We begin with a small helical protein, a minibinder of 94 residues, set against a DUF2795 domain-containing protein from Actinomycetota. All the structures and binding outcomes discussed here are computed by a structure prediction model; none is measured.

The target's sequence: MRIRFKFHDNAKPGARAEVLDGLPADAERLFPAETDPELAALYVTAVADADGAEALQHLQRSAAVEFAEPEPERRLHLPEELEGD

The starting binder's sequence: SSSGALSRLLNEILKERLGKGEEVLDVVFEALEEIKNIIAEVPDPTLRENALEEADFVIEYFKGFSKERAAKYKKMIVKAAQNAVKNIDRLLAQ

In silico complex, binder last:
Amino acid sequence: MRIRFKFHDNAKPGARAEVLDGLPADAERLFPAETDPELAALYVTAVADADGAEALQHLQRSAAVEFAEPEPERRLHLPEELEGD
Amino acid sequence: SSSGALSRLLNEILKERLGKGEEVLDVVFEALEEIKNIIAEVPDPTLRENALEEADFVIEYFKGFSKERAAKYKKMIVKAAQNAVKNIDRLLAQ
Repeated sequence: MRIRFKFHDNAKPGARAEVLDGLPADAERLFPAETDPELAALYVTAVADADGAEALQHLQRSAAVEFAEPEPERRLHLPEELEGD
Repeated sequence: SSSGALSRLLNEILKERLGKGEEVLDVVFEALEEIKNIIAEVPDPTLRENALEEADFVIEYFKGFSKERAAKYKKMIVKAAQNAVKNIDRLLAQ
């Protein structure tokens, strides 16, 4: 289960770290090299489906988190390697 | 920046259609799909896939935003699209 979330632009690094430490899996920035504070605050975490409800609730309850919601299941354009559809 | 053709295309579409008051995600998603059609002509399959992925990261990240949320985050959504297309231009310039 993938969850998209954003910290408030002014959330202190310690508050962000505390939220991230409470997640069942690592989270990554959407744009790792971006310096714009608004874009730097965009995150994604991939958690086990069994952990999804707790992870989402943790993020949605956190004061440092501006929004959190599940990503729709997605299929990126992939190399044509699969035998079937 | 004037460093890439796809960035210029995106910025022209954004200026025209957002200037007319069209919804930000409608404009951004349609612009990114047009850019993906251009990327589909890239002959190197690895380069093509990496460039398509950059566009898809933005499309998927904002997919399903309500109209109200998209309006609230309009500037951020535009910045994200511009950043993704800048990255695509850099990939294709190699």

How does this binder sit? In the model, its helices 3 and 4, with the loop between them, lie across the target. Near the end of helix 3, the binder's Y61 packs on the target's R4, L30, L42 and V44, and its side chain hydrogen-bonds to the backbone of F5 and Y43. In the loop, K63 makes a backbone hydrogen bond to R4, while F65 packs on R4 and F67.

Helix 4 carries the rest. R69 forms a salt bridge with E69, Y73 meets E66 and F67, and M76 packs on K6, E38 and L42. K79 pairs with the acidic D36 and E38, A80 rests on F31, and N83 on L39. So the target offers greasy patches bordered by charge. Each mutant below is compared with the parent, the best design so far.

## Mutant 1: Y73I

Is the effect of Y73I on affinity positive, negative, or null?

Prediction: Negative. The mutant ranks plainly below the parent, which stays as it is. In the parent, the binder's Y73, on helix 4, hydrogen-bonds to the target's E66 and packs on E66 and F67. With I73 the model settles on no clear placement, so new contacts can't be read. A likely reason is that isoleucine is greasy but has no polar group with which to replace the bond to E66.

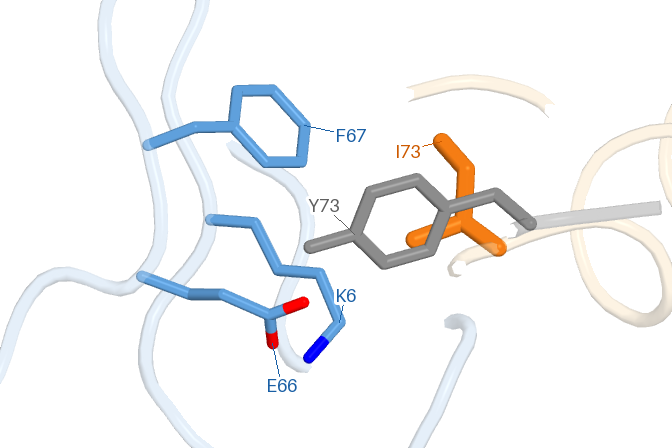
Close-up of Y73I, with the old side chain in gray, the new one in orange and the target's K6, E66 and F67 in blue. The close-ups each come from a single predicted structure, whose polar contacts are dashed; the text counts only contacts that most of the models share.

## Mutant 2: E49D and K79Q

Suppose we introduce E49D and K79Q together. What happens to binding?

Prediction: Binding decreases, by a plain margin, and the parent is kept. E49, on helix 3, has no steady contact with the target. K79, on helix 4, packs on the target's D36 and L39 and forms salt bridges with D36 and E38. The mutant has no reliable pose to inspect. Glutamine is neutral and cannot form those salt bridges, which may explain the loss, though the pair is not separated here.

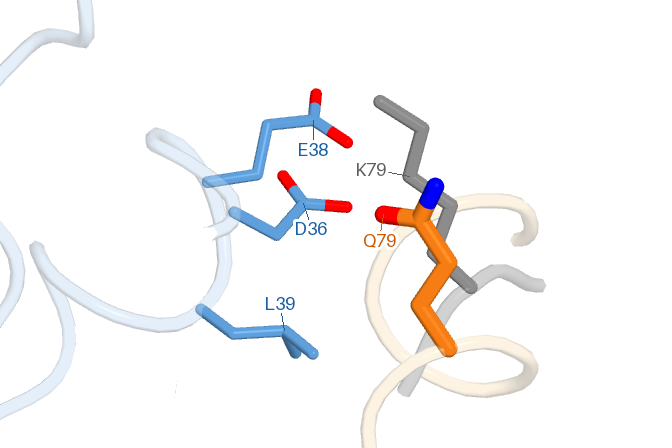
Close-up of K79Q, with the target's D36, E38 and L39.

## Mutant 3: E41K and N83A

Assuming the variant with E41K and N83A were built, would it beat the parent at binding the target?

Prediction: Most likely, yes, and plainly; both substitutions are carried forward into a new parent. Residue 41, on helix 2, has no steady target contact before or after. On helix 4, N83 packs on the target's L39, whereas A83 packs on F31 and E34. Perhaps a small, nonpolar side chain suits the neighborhood of F31 better than a polar one, but E41K may also contribute.

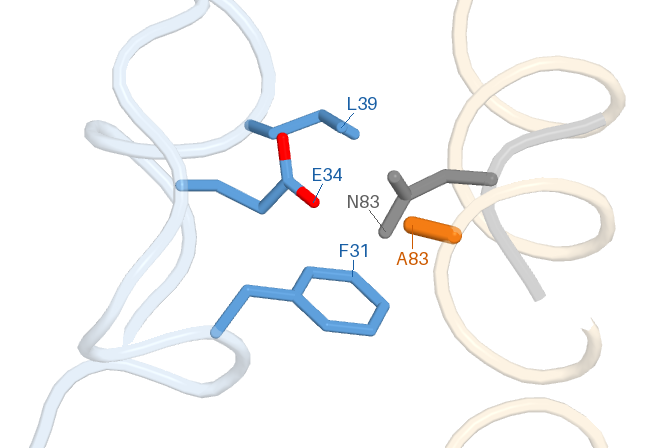
Close-up of N83A, with the target's F31, E34 and L39.

## Mutant 4: E60N and Y61F

Do E60N and Y61F cost us anything in binding to the target?

Prediction: No, the pair gains binding, plainly, and becomes the new parent. Both residues sit on helix 3. Position 60 keeps its packing on the target's R74 but loses a backbone hydrogen bond to R4. F61 keeps its own backbone bond to R4 and its packing on R4, L30, L42, V44 and F67, but gives up the tyrosine side chain's bond to the backbone of F5. Phenylalanine's lack of a polar group may suit this greasy pocket. Still, the contacts show only losses, so they don't explain the gain, and neither substitution can claim it alone.

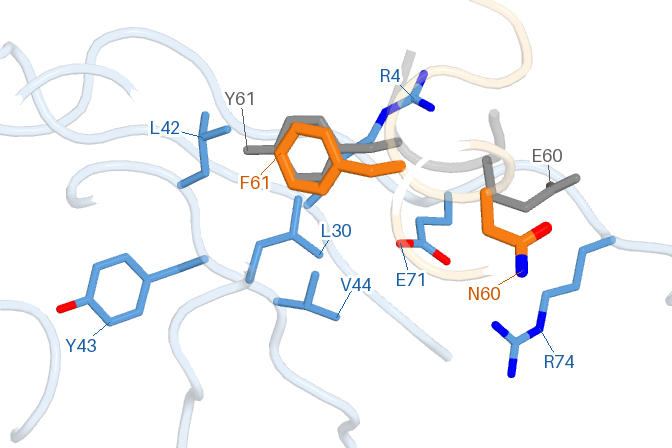
Close-up of Y61F and E60N, with the target's R4, L30, L42, Y43, V44, E71 and R74.

## Mutant 5: K36S and M76K

Is the effect of K36S with M76K on affinity positive, negative, or null?

Prediction: Negative, and strongly so; the parent stands. Residue 36, on helix 2, has no steady target contact in either version. On helix 4, M76 packs on the target's K6, E38 and L42. K76 keeps K6 and E38, loses L42, and gains a salt bridge with D9. A few neighboring contacts appear too, yet the ranking falls. The inference is that a positive charge sits poorly beside the target's positive K6 and gives up greasy contact with L42.

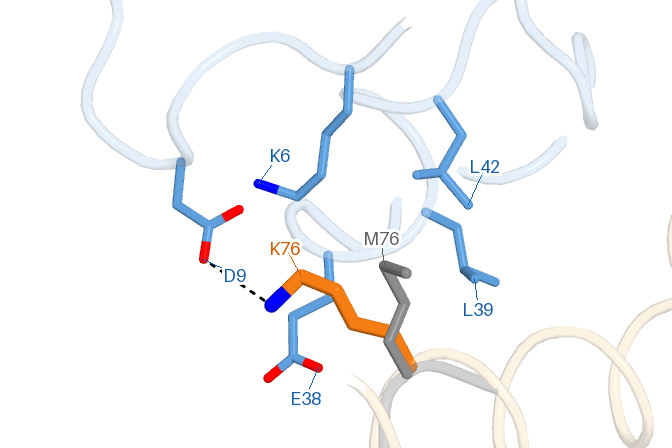
Close-up of M76K, with the target's K6, D9, E38, L39 and L42.

## Mutant 6: N87L

Suppose we introduce N87L alone. What happens to binding?

Prediction: Binding stays put, and the parent is kept. N87, on helix 4, only grazes the target's F31, and L87 does no more. Elsewhere, the binder's F57 loses its packing on L30. A greasier side chain probably adds little where it makes so slight a contact.

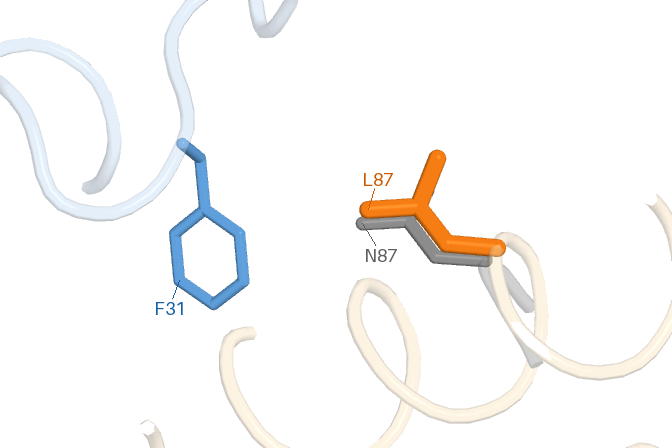
Close-up of N87L, with the target's F31.

## Mutant 7: N37D and K79R

Assuming the variant with N37D and K79R were built, would it beat the parent?

Prediction: Probably not; it would fall plainly short, so the parent remains. Residue 37, on helix 2, has no steady target contact before or after. R79 preserves the salt bridges with the target's D36 and E38, but loses the packing that K79 has on D36 and L39. A83 also loses its contact with E34. Positive charge alone, then, may not be enough at position 79, though N37D is not ruled out as a contributor.

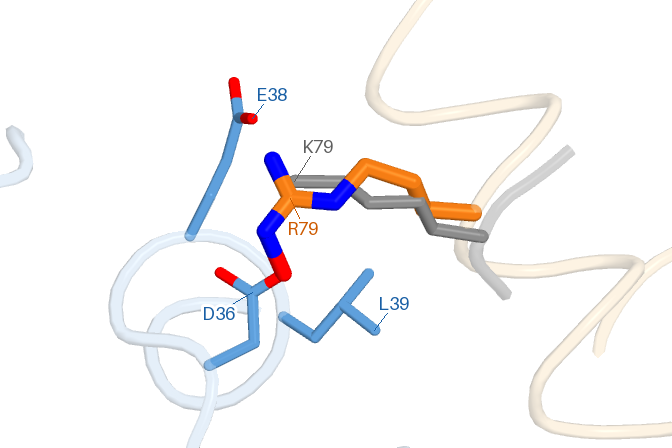
Close-up of K79R, with the target's D36, E38 and L39.

## Mutant 8: F57W and K79M

Do F57W and K79M cost us anything in binding to the target?

Prediction: Yes, much binding is lost, and the parent is retained. On helix 3, W57 packs on the target's L30 just as F57 does. On helix 4, M79 makes only slight contact with D36, E38 and L39, where K79 packs and forms salt bridges. Methionine carries no charge to offer those acids, a plausible reason for the drop, although the two substitutions arrive together.

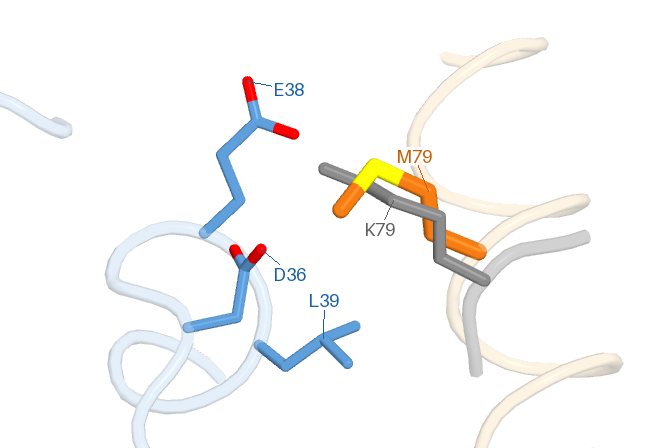
Close-up of K79M, with the target's D36, E38 and L39.

## Mutant 9: K63N and A84K

Is the effect of K63N with A84K on affinity positive, negative, or null?

Prediction: Negative, plainly, and the parent holds its place. In the loop, N63 keeps the backbone hydrogen bond to the target's R4 and adds packing on L76. On helix 4, A84 merely brushes F31, while K84 packs on it. Meanwhile V58 loses F31 and A83 loses E34. The loss of V58's greasy contact may matter, but the contacts don't tell us which substitution is responsible.

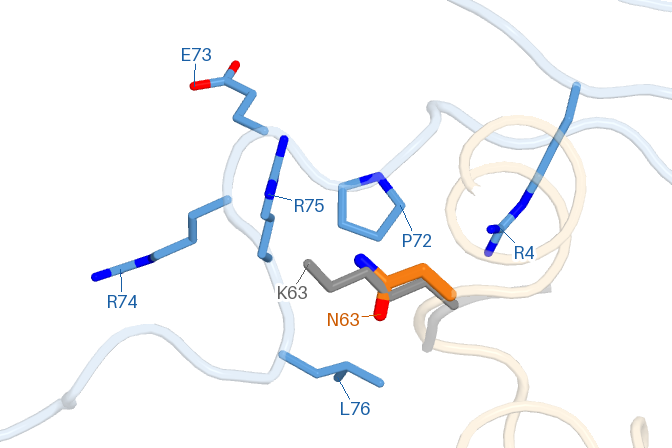
Close-up of K63N, with the target's R4, P72, E73, R74, R75 and L76.

## Mutant 10: F61Q and A84V

Suppose we introduce F61Q and A84V. What happens to binding?

Prediction: Binding decreases sharply, and the parent is unchanged. F61, on helix 3, packs on the target's R4, L30, L42, V44 and F67; A84, on helix 4, only skims F31. No dependable pose emerges for the mutant. Glutamine's polar side chain is likely a poor match for so many greasy neighbors, but A84V changes at the same time.

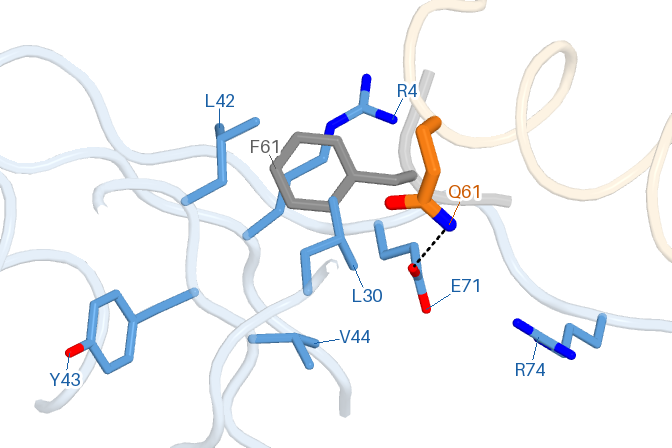
Close-up of F61Q, with the target's R4, L30, L42, Y43, V44, E71 and R74.

## Mutant 11: E33Q and F61E

Assuming the variant with E33Q and F61E were built, would it beat the parent?

Prediction: Probably not; it would fall far short, and the parent carries on. E33, on helix 2, has no steady target contact, while F61 fills the greasy pocket just described. Again the model gives no trustworthy placement. A charged glutamate probably fits poorly among the target's L30, L42, V44 and F67, even with the positive R4 nearby.

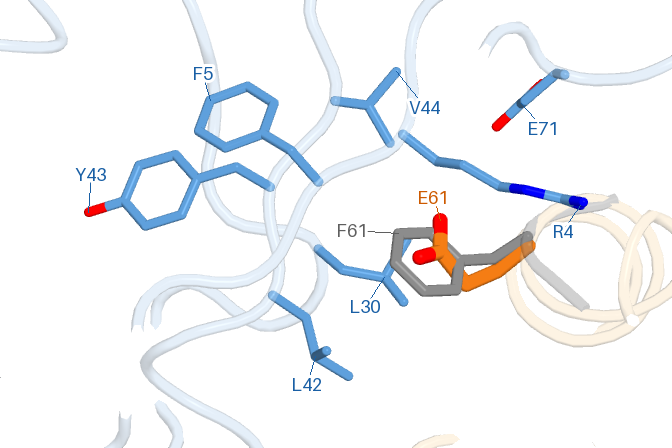
Close-up of F61E, the variant laid onto the parent's pose, with the target's R4, F5, L30, L42, Y43, V44 and E71.

## Mutant 12: M76H and A83Y

Do M76H and A83Y cost us anything in binding to the target?

Prediction: Yes, a large share of binding is lost; the parent stays. Both sit on helix 4. H76 still packs on the target's K6 and E38 but loses L42. Y83 keeps F31 and E34 and adds L39, and Y73 gains K6. More contacts do not mean a better rank here. Histidine is more polar than methionine, so losing greasy contact with L42 may be part of the cost; the share due to A83Y is unknown.

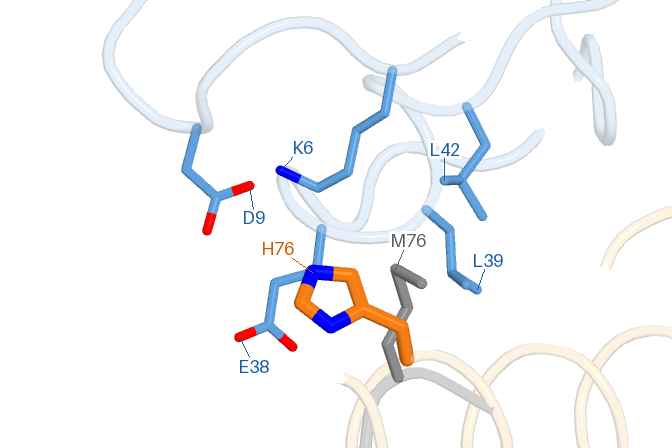
Close-up of M76H, with the target's K6, D9, E38, L39 and L42.

## Mutant 13: N37S

Is the effect of N37S on affinity positive, negative, or null?

Prediction: Null. The mutant and the parent rank about the same, and the parent is kept. Residue 37, on helix 2, has no steady contact with the target as asparagine or as serine. Exchanging one small polar side chain for another away from the contacts plausibly changes little.

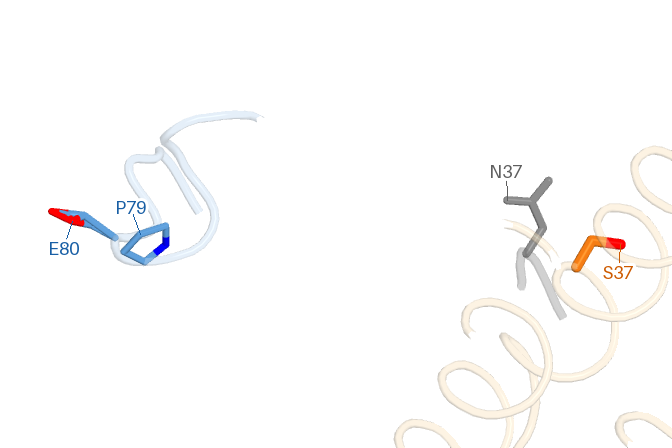
Close-up of N37S, with the target's P79 and E80.

## Mutant 14: V58I and K79L

Suppose we introduce V58I and K79L. What happens to binding?

Prediction: Binding decreases by a large margin, and the parent survives. On helix 3, I58 packs on the target's F31 as V58 does. On helix 4, L79 holds on to L39 but loses D36 and both salt bridges. M76 also loses E38, and A83 loses E34. Leucine is greasy enough for L39 but has no charge for D36 and E38, which may account for the fall, with V58I not excluded.

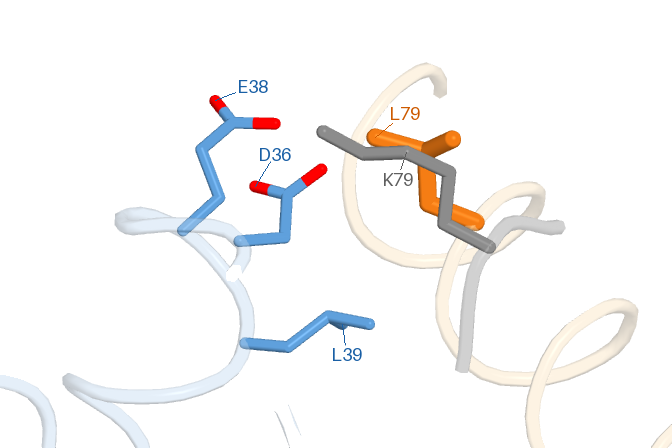
Close-up of K79L, with the target's D36, E38 and L39.

## Mutant 15: F61M and F65Y

Assuming the variant with F61M and F65Y were built, would it beat the parent?

Prediction: Probably not; it would fall far short, and the parent is retained. The whole pose shifts. M61 packs on the target's R4 and F31, losing L30, L42, V44 and F67 along with its backbone bond to R4. In the loop, Y65 only lightly meets F67 and E69, where F65 packs on R4 and F67. K63 loses its backbone bond to R4, V58 loses F31, and new contacts from F57 and M76 do not rescue the rank. Methionine is greasy but not aromatic, so greasiness alone may not suffice at 61; F65Y clouds the case.

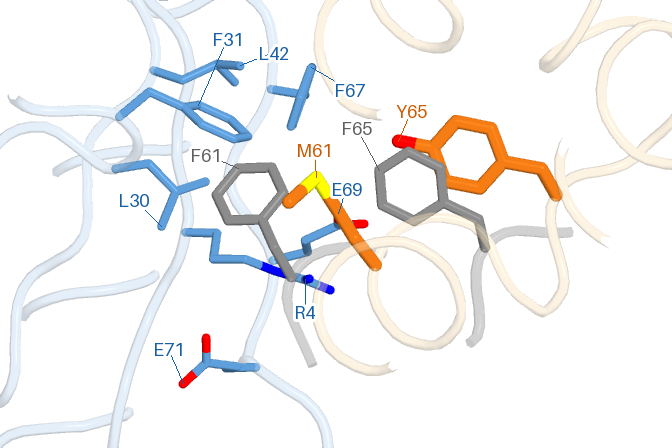
Close-up of F61M and F65Y, with the target's R4, L30, F31, L42, F67, E69 and E71.

## Mutant 16: K63S

Does K63S cost us anything in binding to the target?

Prediction: No, it gains binding, plainly, and becomes the new parent. S63, in the loop, keeps the backbone hydrogen bond to the target's R4, which doesn't depend on the lysine side chain. K79 also gains packing on E38. Removing a positive charge near the positive R4 may help. K63N removes it too and ranks worse, but it comes with A84K, so that comparison settles nothing.

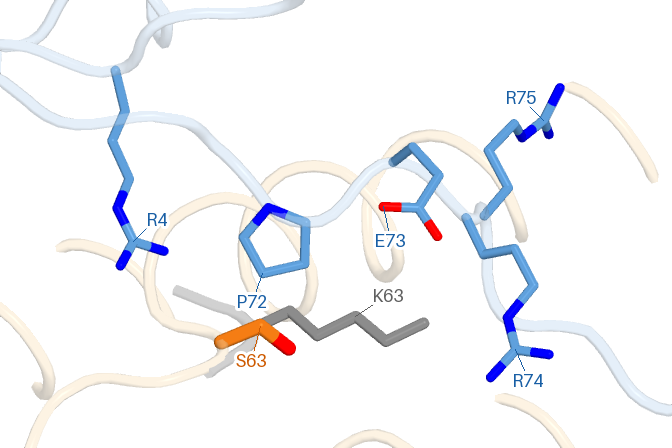
Close-up of K63S, with the target's R4, P72, E73, R74 and R75.

## The final design

The best design overall is this last parent, carrying E41K, N83A, E60N, Y61F and K63S. It is predicted to bind far better than the start, with a confidently modelled interface.

The final binder's sequence: SSSGALSRLLNEILKERLGKGEEVLDVVFEALEEIKNIIAKVPDPTLRENALEEADFVINFFSGFSKERAAKYKKMIVKAAQAAVKNIDRLLAQ

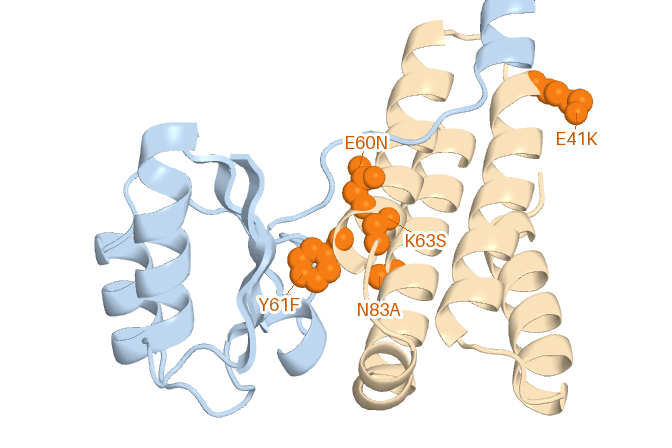
The whole final complex, with the target in pale blue, the binder in pale orange and the side chains that differ from the start as orange spheres.

## What this target wants from a binder

The predictions favor an aromatic residue at position 61, among the target's L30, L42, V44 and F67. Phenylalanine is in the best design; glutamine, glutamate and methionine all rank far worse, though each arrives with a partner. Position 65 keeps phenylalanine against R4 and F67, with tyrosine tested only alongside F61M. At 73, tyrosine is favored for meeting both E66 and F67, and isoleucine, tested alone, ranks worse.

At 76, methionine suits the mixed surface of K6, E38 and L42; lysine and histidine both lose L42 and rank far worse, again in pairs. At 79, lysine is the safest choice, joining charge for D36 and E38 to packing on L39. Glutamine, arginine, methionine and leucine all rank lower, none tested alone.

Near F31, alanine at 83 appears in the best design, and the variant with tyrosine there ranks far worse, but partners blur both results. At 63, serine is favored over lysine, while the loop's backbone keeps hold of R4. Changes at 37 and 87, tested alone as N37S and N87L, make little difference.

What should we avoid? The predictions advise against polar or charged side chains in the greasy pocket at 61, against giving up the positive charge at 79, and against counting contacts as if more were always better.